The binder covers a mostly helical surface of Mycobacterium tuberculosis catechol O-methyltransferase, laying its strands across a hydrophobic patch bordered by charged and polar side chains. All structures and binding effects described here are computed, not measured.

Target sequence: MGMDQQPNPPDVDAFLDSTLVGDDPALAAALAASDAAELPRIAVSAQQGKFLCLLAGAIQARRVLEIGTLGGFSTIWLARGAGPQGRVVTLEYQPKHAEVARVNLQRAGVADRVEVVVGPALDTLPTLAGGPFDLVFIDADKENNVAYIQWAIRLARRGAVIVVDNVIRGGGILAESDDADAVAARRTLQMMGEHPGLDATAIQTVGRKGWDGFALALVR

Starting binder: GKVKGYELEAFIMKFDDELDVMILAEDKNGKVKVFYFTLDDDTDDEEERKKFIKESLEKAKEKLQ

Computed backbone of the complex, before any changes:
């Protein structure tokens, strides 16, 4: 009857994955290929990926922008949510990550609906004249989130949804710390709260990846 | 620059023949204020852009007082 027999957030997350996502060979292969290529193990959870998928479906998103591709795990979910008539543009700084993502997207059957653009996002964003976007997912270098959000607001249609990952950081946003990512996340939330073009909130999460959370905003 | 304990940073973005200037003002406690201004920039006039950025900063400074 000790504490080691109580369910914890990772156990609950595992139950949610098995119950609500189940076996998905394409997603499993994407994670395995990413590991084999030694990409960082920082992909969103399956539950957060499915959240993005359902959100895209619920708002009938046809144009989706992602900043931060990595191995394409969330990109697969976004492409599924946008459906066969949808298009995803995803920005990746590292050509190696982009190549892994392209293979994973091909294996998942969504490559024909996803454009992977390689380069620094602040160089790439001005070239995306094909707005407006219905959904923007920001999950890259945190120190540039403010600039990415400014671009997202400009590139998105009125009423679009912006999602920004990793804004809680285990409560580090309230800690007195020189951790650059925690400082950037706090600044991001305050900017989103003060920006007149946004109506924003944030949701804390717990699970296999620990205590974190994401921000969600409507573009006014 | 610094105004009344705020440190100001300008984020300049050019898109669709418009120049957007967003100014983020942060005080010593980490409290943030946001101002933004837009200029039609269809002529690529560098002096006009510099003038607009300077004016935007002045307006933000006035609003912080």
């Amino acid at each position: 009857m000790g504490m080691d027999q109580q369910p914890n957030p990772p156990d609950v997350d595992a139950f949610l994955d098995s119950t609500l996502v189940g076996d998905d060979p394409a997603l499993a292969a994407a994670l395995a290929a990413s590991d084999a290529a030694e990409l960082p193990r920082i992909a969103v959870s399956a539950q957060q990926g499915k959240f993005l998928c359902l959100l895209a479906g619920a708002i009938q998103a046809r144009r989706v922008l992602e900043i931060g591709t990595l191995g394409g795990f969330s990109t697969i979910w976004l492409a599924r949510g946008a459906g066969p008539q949808g298009r995803v543009v995803t920005l990746e700084y590292q050509p190696k990550h982009a190549e892994v993502a392209r293979v994973n997207l091909q294996r998942a059957g969504v490559a024909d609906r996803v454009e992977v653009v390689v380069g620094p996002a602040l160089d790439t964003l001005p070239t995306l004249a094909g707005g407006p976007f219905d959904l923007v997912f920001i999950d890259a270098d945190k120190e540039n989130n403010v600039a990415y959000i400014q671009w997202a607001i400009r590139l998105a249609r009125r009423g679009a949804v912006i999602v920004v990952d990793n804004v809680i950081r285990g409560g580090g946003i309230l800690a007195e710390s020189d951790d650059a990512d925690a400082v950037a996340a706090r600044r991001t939330l305050q900017m989103m709260g003060e920006h007149p073009g946004l109506d924003a909130t944030a949701i804390q999460t717990v699970g296999r990846k620990g205590w974190d959370g994401f921000a969600l905003a409507l573009v006014r | 620059g610094k105004v009344k304990g705020y440190e100001l940073e300008a984020f300049i973005m050019k898109f669709d023949d418009e120049l957007d200037v967003m100014i983020l003002a942060e005080d010593k406690n980490g409290k943030v204020k946001v101002f933004y201004f837009t200029l039609d920039d269809d002529t690529d006039d560098e002096e006009e852009r510099k003038k607009f950025i300077k004016e935007s900063l002045e307006k933000a400074k006035e609003k912080l007082q």

The patch includes target Val146, Ala147, Trp151 and Met191, with Arg154 and Arg187 nearby. Residues numbered up to 65 are the binder's, and all higher numbers are the target's. Each step is compared with the working design, the best so far.

## Step 1: positions 13 and 36

What does M13F+Y36L do?

Result: It is predicted to improve binding greatly and becomes the working design. Phe13 keeps methionine's contacts with Gln150 and Trp151 but trades Arg154 for Ala147. Leu36, like the tyrosine, only grazes the target, while binder Asp20 gains a hydrogen bond to Gln150. Neither replacement can be credited alone.

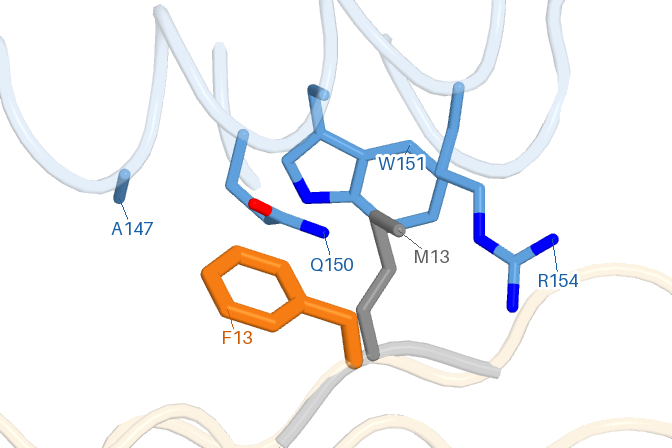
M13F beside Ala147, Gln150, Trp151 and Arg154, with the old side chain gray, the new one orange and target residues blue. In every panel, a dashed line is a polar contact in that particular model; only those that persist from model to model count as bonds in the text.

## Step 2: positions 13 and 32

How does F13L+V32T fare?

Result: Predicted binding is about the same, so neither is kept. The smaller Leu13 loses Ala147, and binder Leu24 loses Val146. Thr32 still rests against Gln190, adding a hydrogen bond to it and contact with Glu194. Gains and losses may cancel.

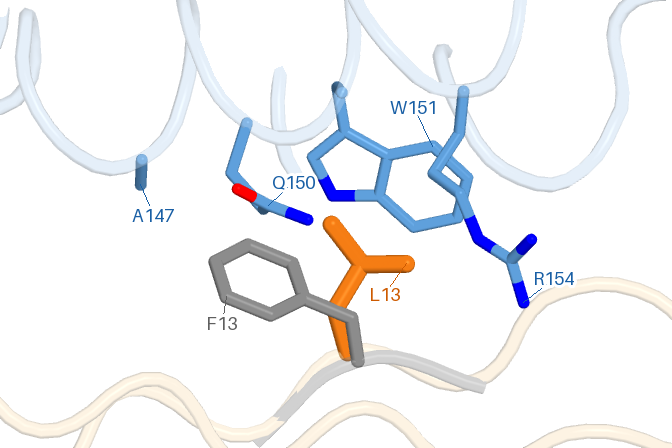
F13L beside target Ala147, Gln150, Trp151 and Arg154.

## Step 3: positions 13 and 32

What about F13M+V32I?

Result: The predicted effect is slightly positive, and both are carried forward. Met13 touches the same residues as phenylalanine, suggesting that the ring is dispensable. Ile32, a carbon larger than valine, reaches Arg187 as well as Gln190.

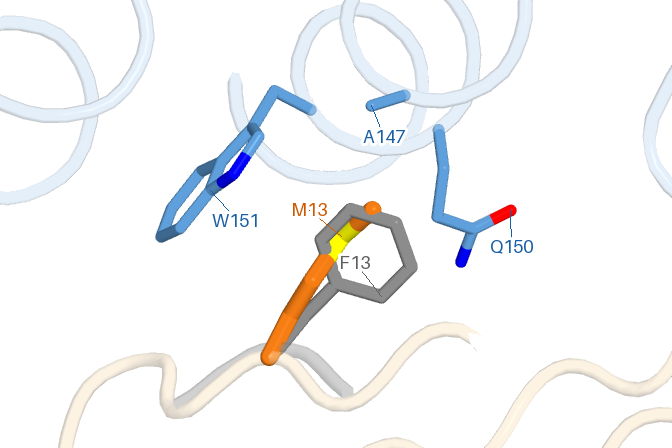
F13M beside target Ala147, Gln150 and Trp151.

## Step 4: position 33

What follows from K33R?

Result: Expected affinity hardly changes, and Lys33 stays. Both positive side chains merely brush Glu194. Elsewhere, Met13 shifts from Ala147 to Arg154, and Leu24 takes over from Ile32 against Arg187.

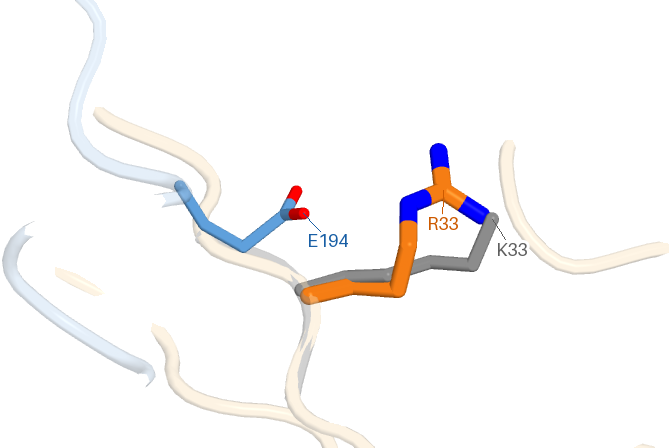
K33R near target Glu194.

## Step 5: positions 22 and 36

How does M22D+L36Y affect the complex?

Result: It is predicted to destabilize the complex severely and is dropped. Met22 lies against Gln150 and Met191 in the working design, and Leu36 against His195 and Pro196. The variant cannot be placed reliably, so its contacts are unknown. Since the starting binder accommodates Tyr36, burying aspartate's charge is the likelier cause.

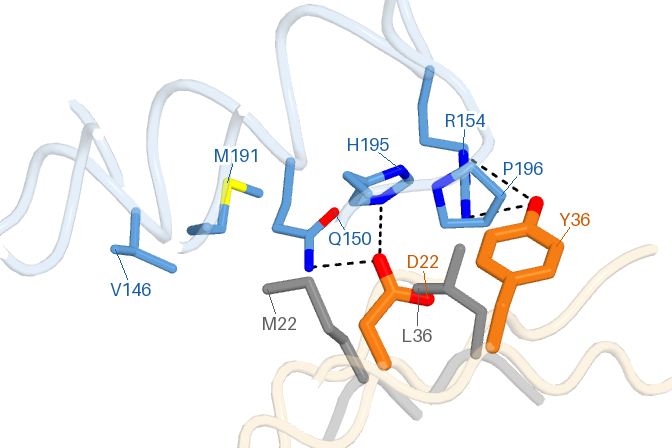
M22D+L36Y with target Gln150, Met191, His195 and Pro196.

## Step 6: positions 30 and 32

What does G30Q+I32T do?

Result: This is a poorer predicted binder, and the working design stands. Gly30's backbone hydrogen bond to Gln190 disappears, perhaps because glutamine less readily adopts glycine's backbone shape. Thr32 hydrogen bonds to Gln190 but loses Arg187, and Asp20 loses its bond to Gln150.

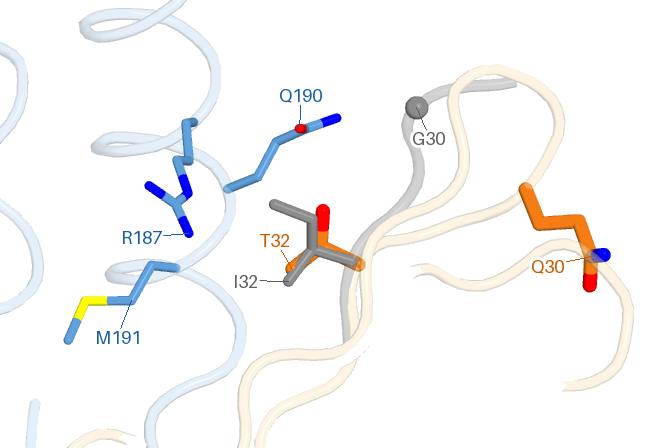
G30Q+I32T with target Arg187, Gln190 and Met191.

## Step 7: position 15

How does F15K fare?

Result: It is expected to enhance affinity and joins the working design. Phe15 lies against Trp151, Arg154 and Leu155. Lysine keeps the Trp151 and Leu155 packing, hydrogen bonds to the backbone of Pro126 and Leu128, and bonds to Arg154 through its own backbone. Its carbon chain seems to stand in for the ring while its amino group reaches backbone carbonyls. Nearby contacts also shift, with Phe11 gaining Ala147 and Asp20 losing its Gln150 bond.

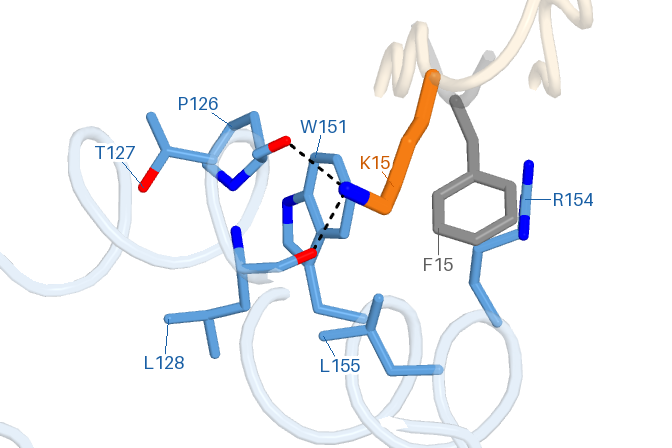
F15K among target Pro126, Leu128, Trp151, Arg154 and Leu155.

## Step 8: positions 9 and 31

What comes of E9Q+K31T?

Result: The predicted effect is neutral, and neither is adopted. Glu9's salt bridge to Arg187 becomes a hydrogen bond, while binder Glu26 forms its own bridge to that arginine, possibly compensating. Position 31 only skims Gln190 either way.

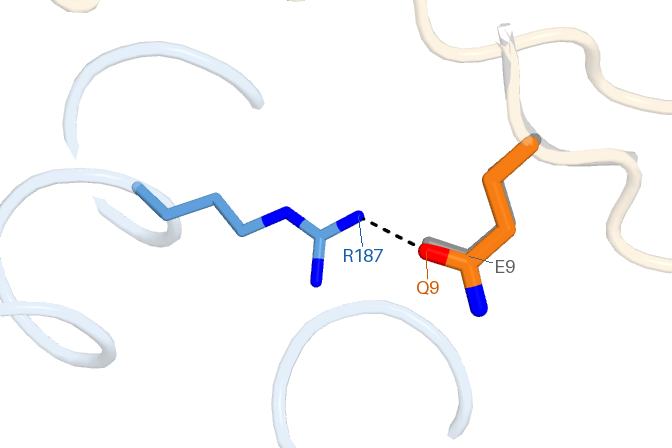
E9Q beside target Arg187.

## Step 9: position 15

What happens with K15L?

Result: The predicted effect is probably negative, so Lys15 stays. Leucine sits against Pro126, Trp151 and Arg154 and keeps the backbone bond to Arg154. Its side chain cannot hydrogen bond to Pro126 or Leu128, which suggests that lysine's polar tip matters.

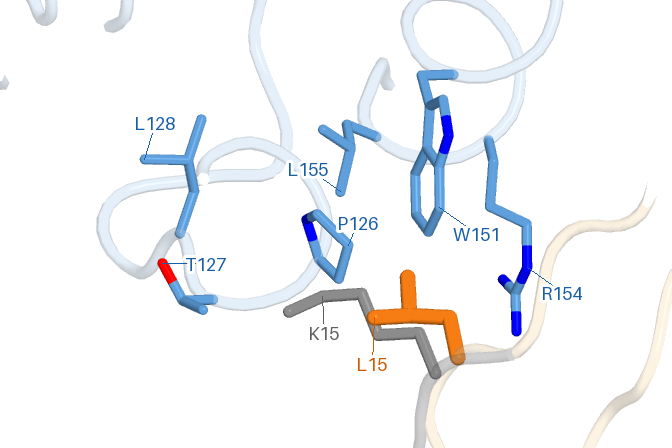
K15L among target Pro126, Leu128, Trp151, Arg154 and Leu155.

## Step 10: positions 11 and 22

How does F11Y+M22L compare?

Result: It is probably a poorer predicted binder and is set aside. Tyr11 keeps Val146 but loses Ala147, Leu22 keeps Gln150 but loses Met191, and Asp20's salt bridge to Arg154 breaks. Either the added hydroxyl or leucine's shorter, branched shape may fit the patch less well.

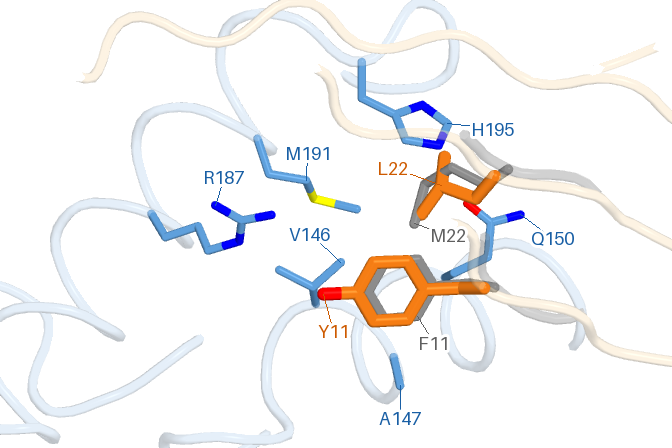
F11Y+M22L with target Val146, Ala147, Gln150 and Met191.

## Step 11: positions 9 and 13

What is the effect of E9D+M13N?

Result: Predicted affinity holds about level, leaving the working design unchanged. The shorter Asp9 still pairs with Arg187, joined by Glu26. Asn13 retains methionine's packing only at Trp151, but hydrogen bonds to that residue and Gln150's backbone may make up the difference.

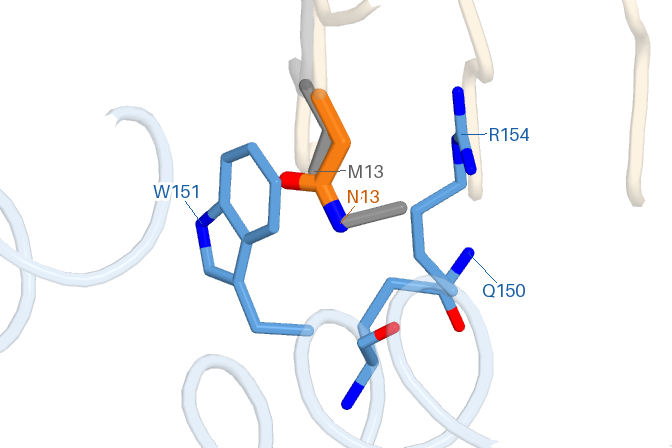
M13N beside target Gln150, Trp151 and Arg154.

## Step 12: positions 9 and 18

What about E9Y+E18Q?

Result: The pair is predicted to impair binding and is discarded. Tyr9 makes no lasting contact in place of the Arg187 salt bridge, and neutral Gln18 touches Arg154 without glutamate's charge pairing. Glu26 picks up Arg187, while Leu24 loses it. Removing acids at both arginines may cost more than Glu26 can restore.

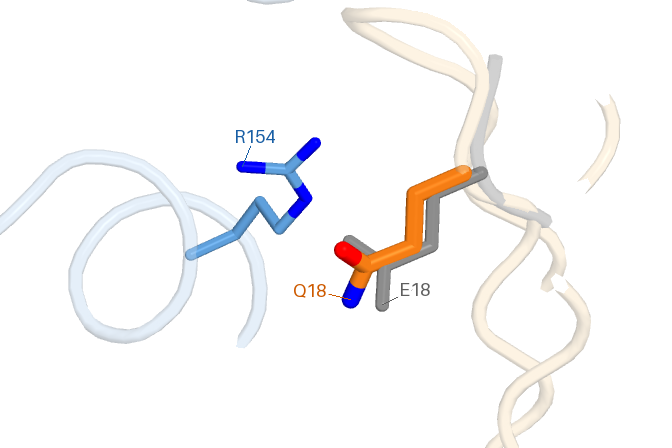
E18Q beside target Arg154.

## Step 13: positions 3 and 24

How does V3E+L24I fare?

Result: Modelled binding is essentially unchanged, and neither is retained. Position 3 has no stable target contact in either form. Ile24 only brushes Val146, Arg187 and Met191, whereas leucine packs against the last two, and Phe11 loses Ala147. The contacts do not explain why this loosening is tolerated.

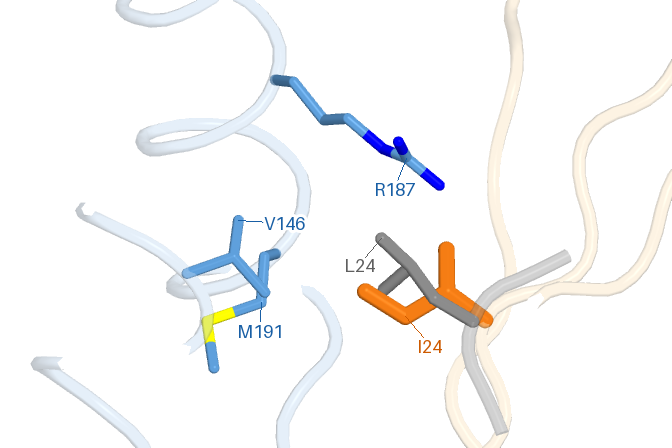
L24I near target Val146, Arg187 and Met191.

## Step 14: positions 11 and 24

What does F11V+L24M do?

Result: It is expected to reduce affinity and is not kept. Val11 holds Ala147 but trades Val146 for Gln150, while Met24 holds Met191 but trades Arg187 for Val146. Losing the broad ring may leave the patch less well covered, though either replacement could be responsible.

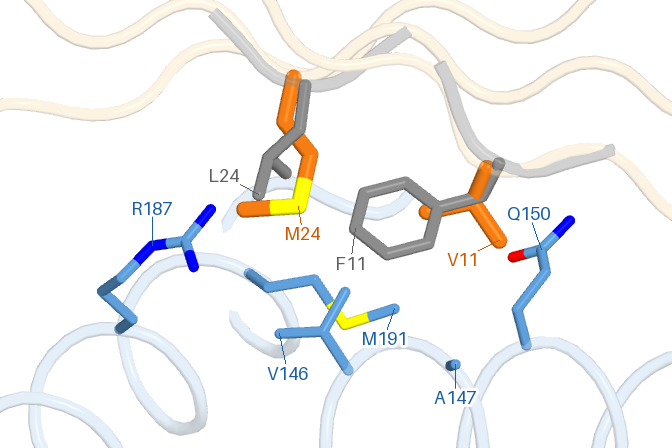
F11V+L24M with target Val146, Ala147, Gln150, Arg187 and Met191.

## What the target wants

The best design carries F15K+V32I+Y36L and is a far better predicted binder than the start, with moderate confidence in its modelled interface.

Final binder: GKVKGYELEAFIMKKDDELDVMILAEDKNGKIKVFLFTLDDDTDDEEERKKFIKESLEKAKEKLQ

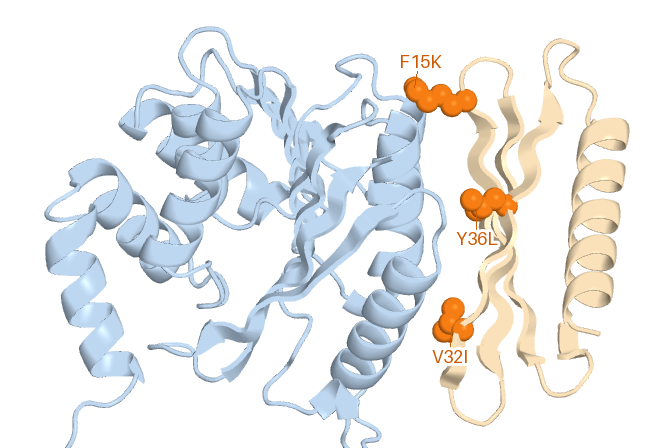
The final complex, with the target pale blue, the binder pale orange and side chains changed from the start as orange spheres.

The predictions favor a hydrophobic center, with binder Phe11 over Val146 and Ala147, and Met22 and Leu24 against Met191. Aliphatic residues suit the margin, with Ile32 on Gln190 and Leu36 on His195 and Pro196, although neither replacement is tested alone. The clearest single preference is Lys15, which combines packing on Trp151 with hydrogen bonds to the target's backbone. Position 13 appears to accept varied side chains.

Around this center, the predictions favor acids facing the arginines: Glu9 at Arg187, and Asp16, Glu18 and Asp20 at Arg154. Judging from paired replacements, they argue most strongly against a negative charge at position 22, and more tentatively against shrinking Phe11, replacing Gly30 or removing acids at both arginines at once.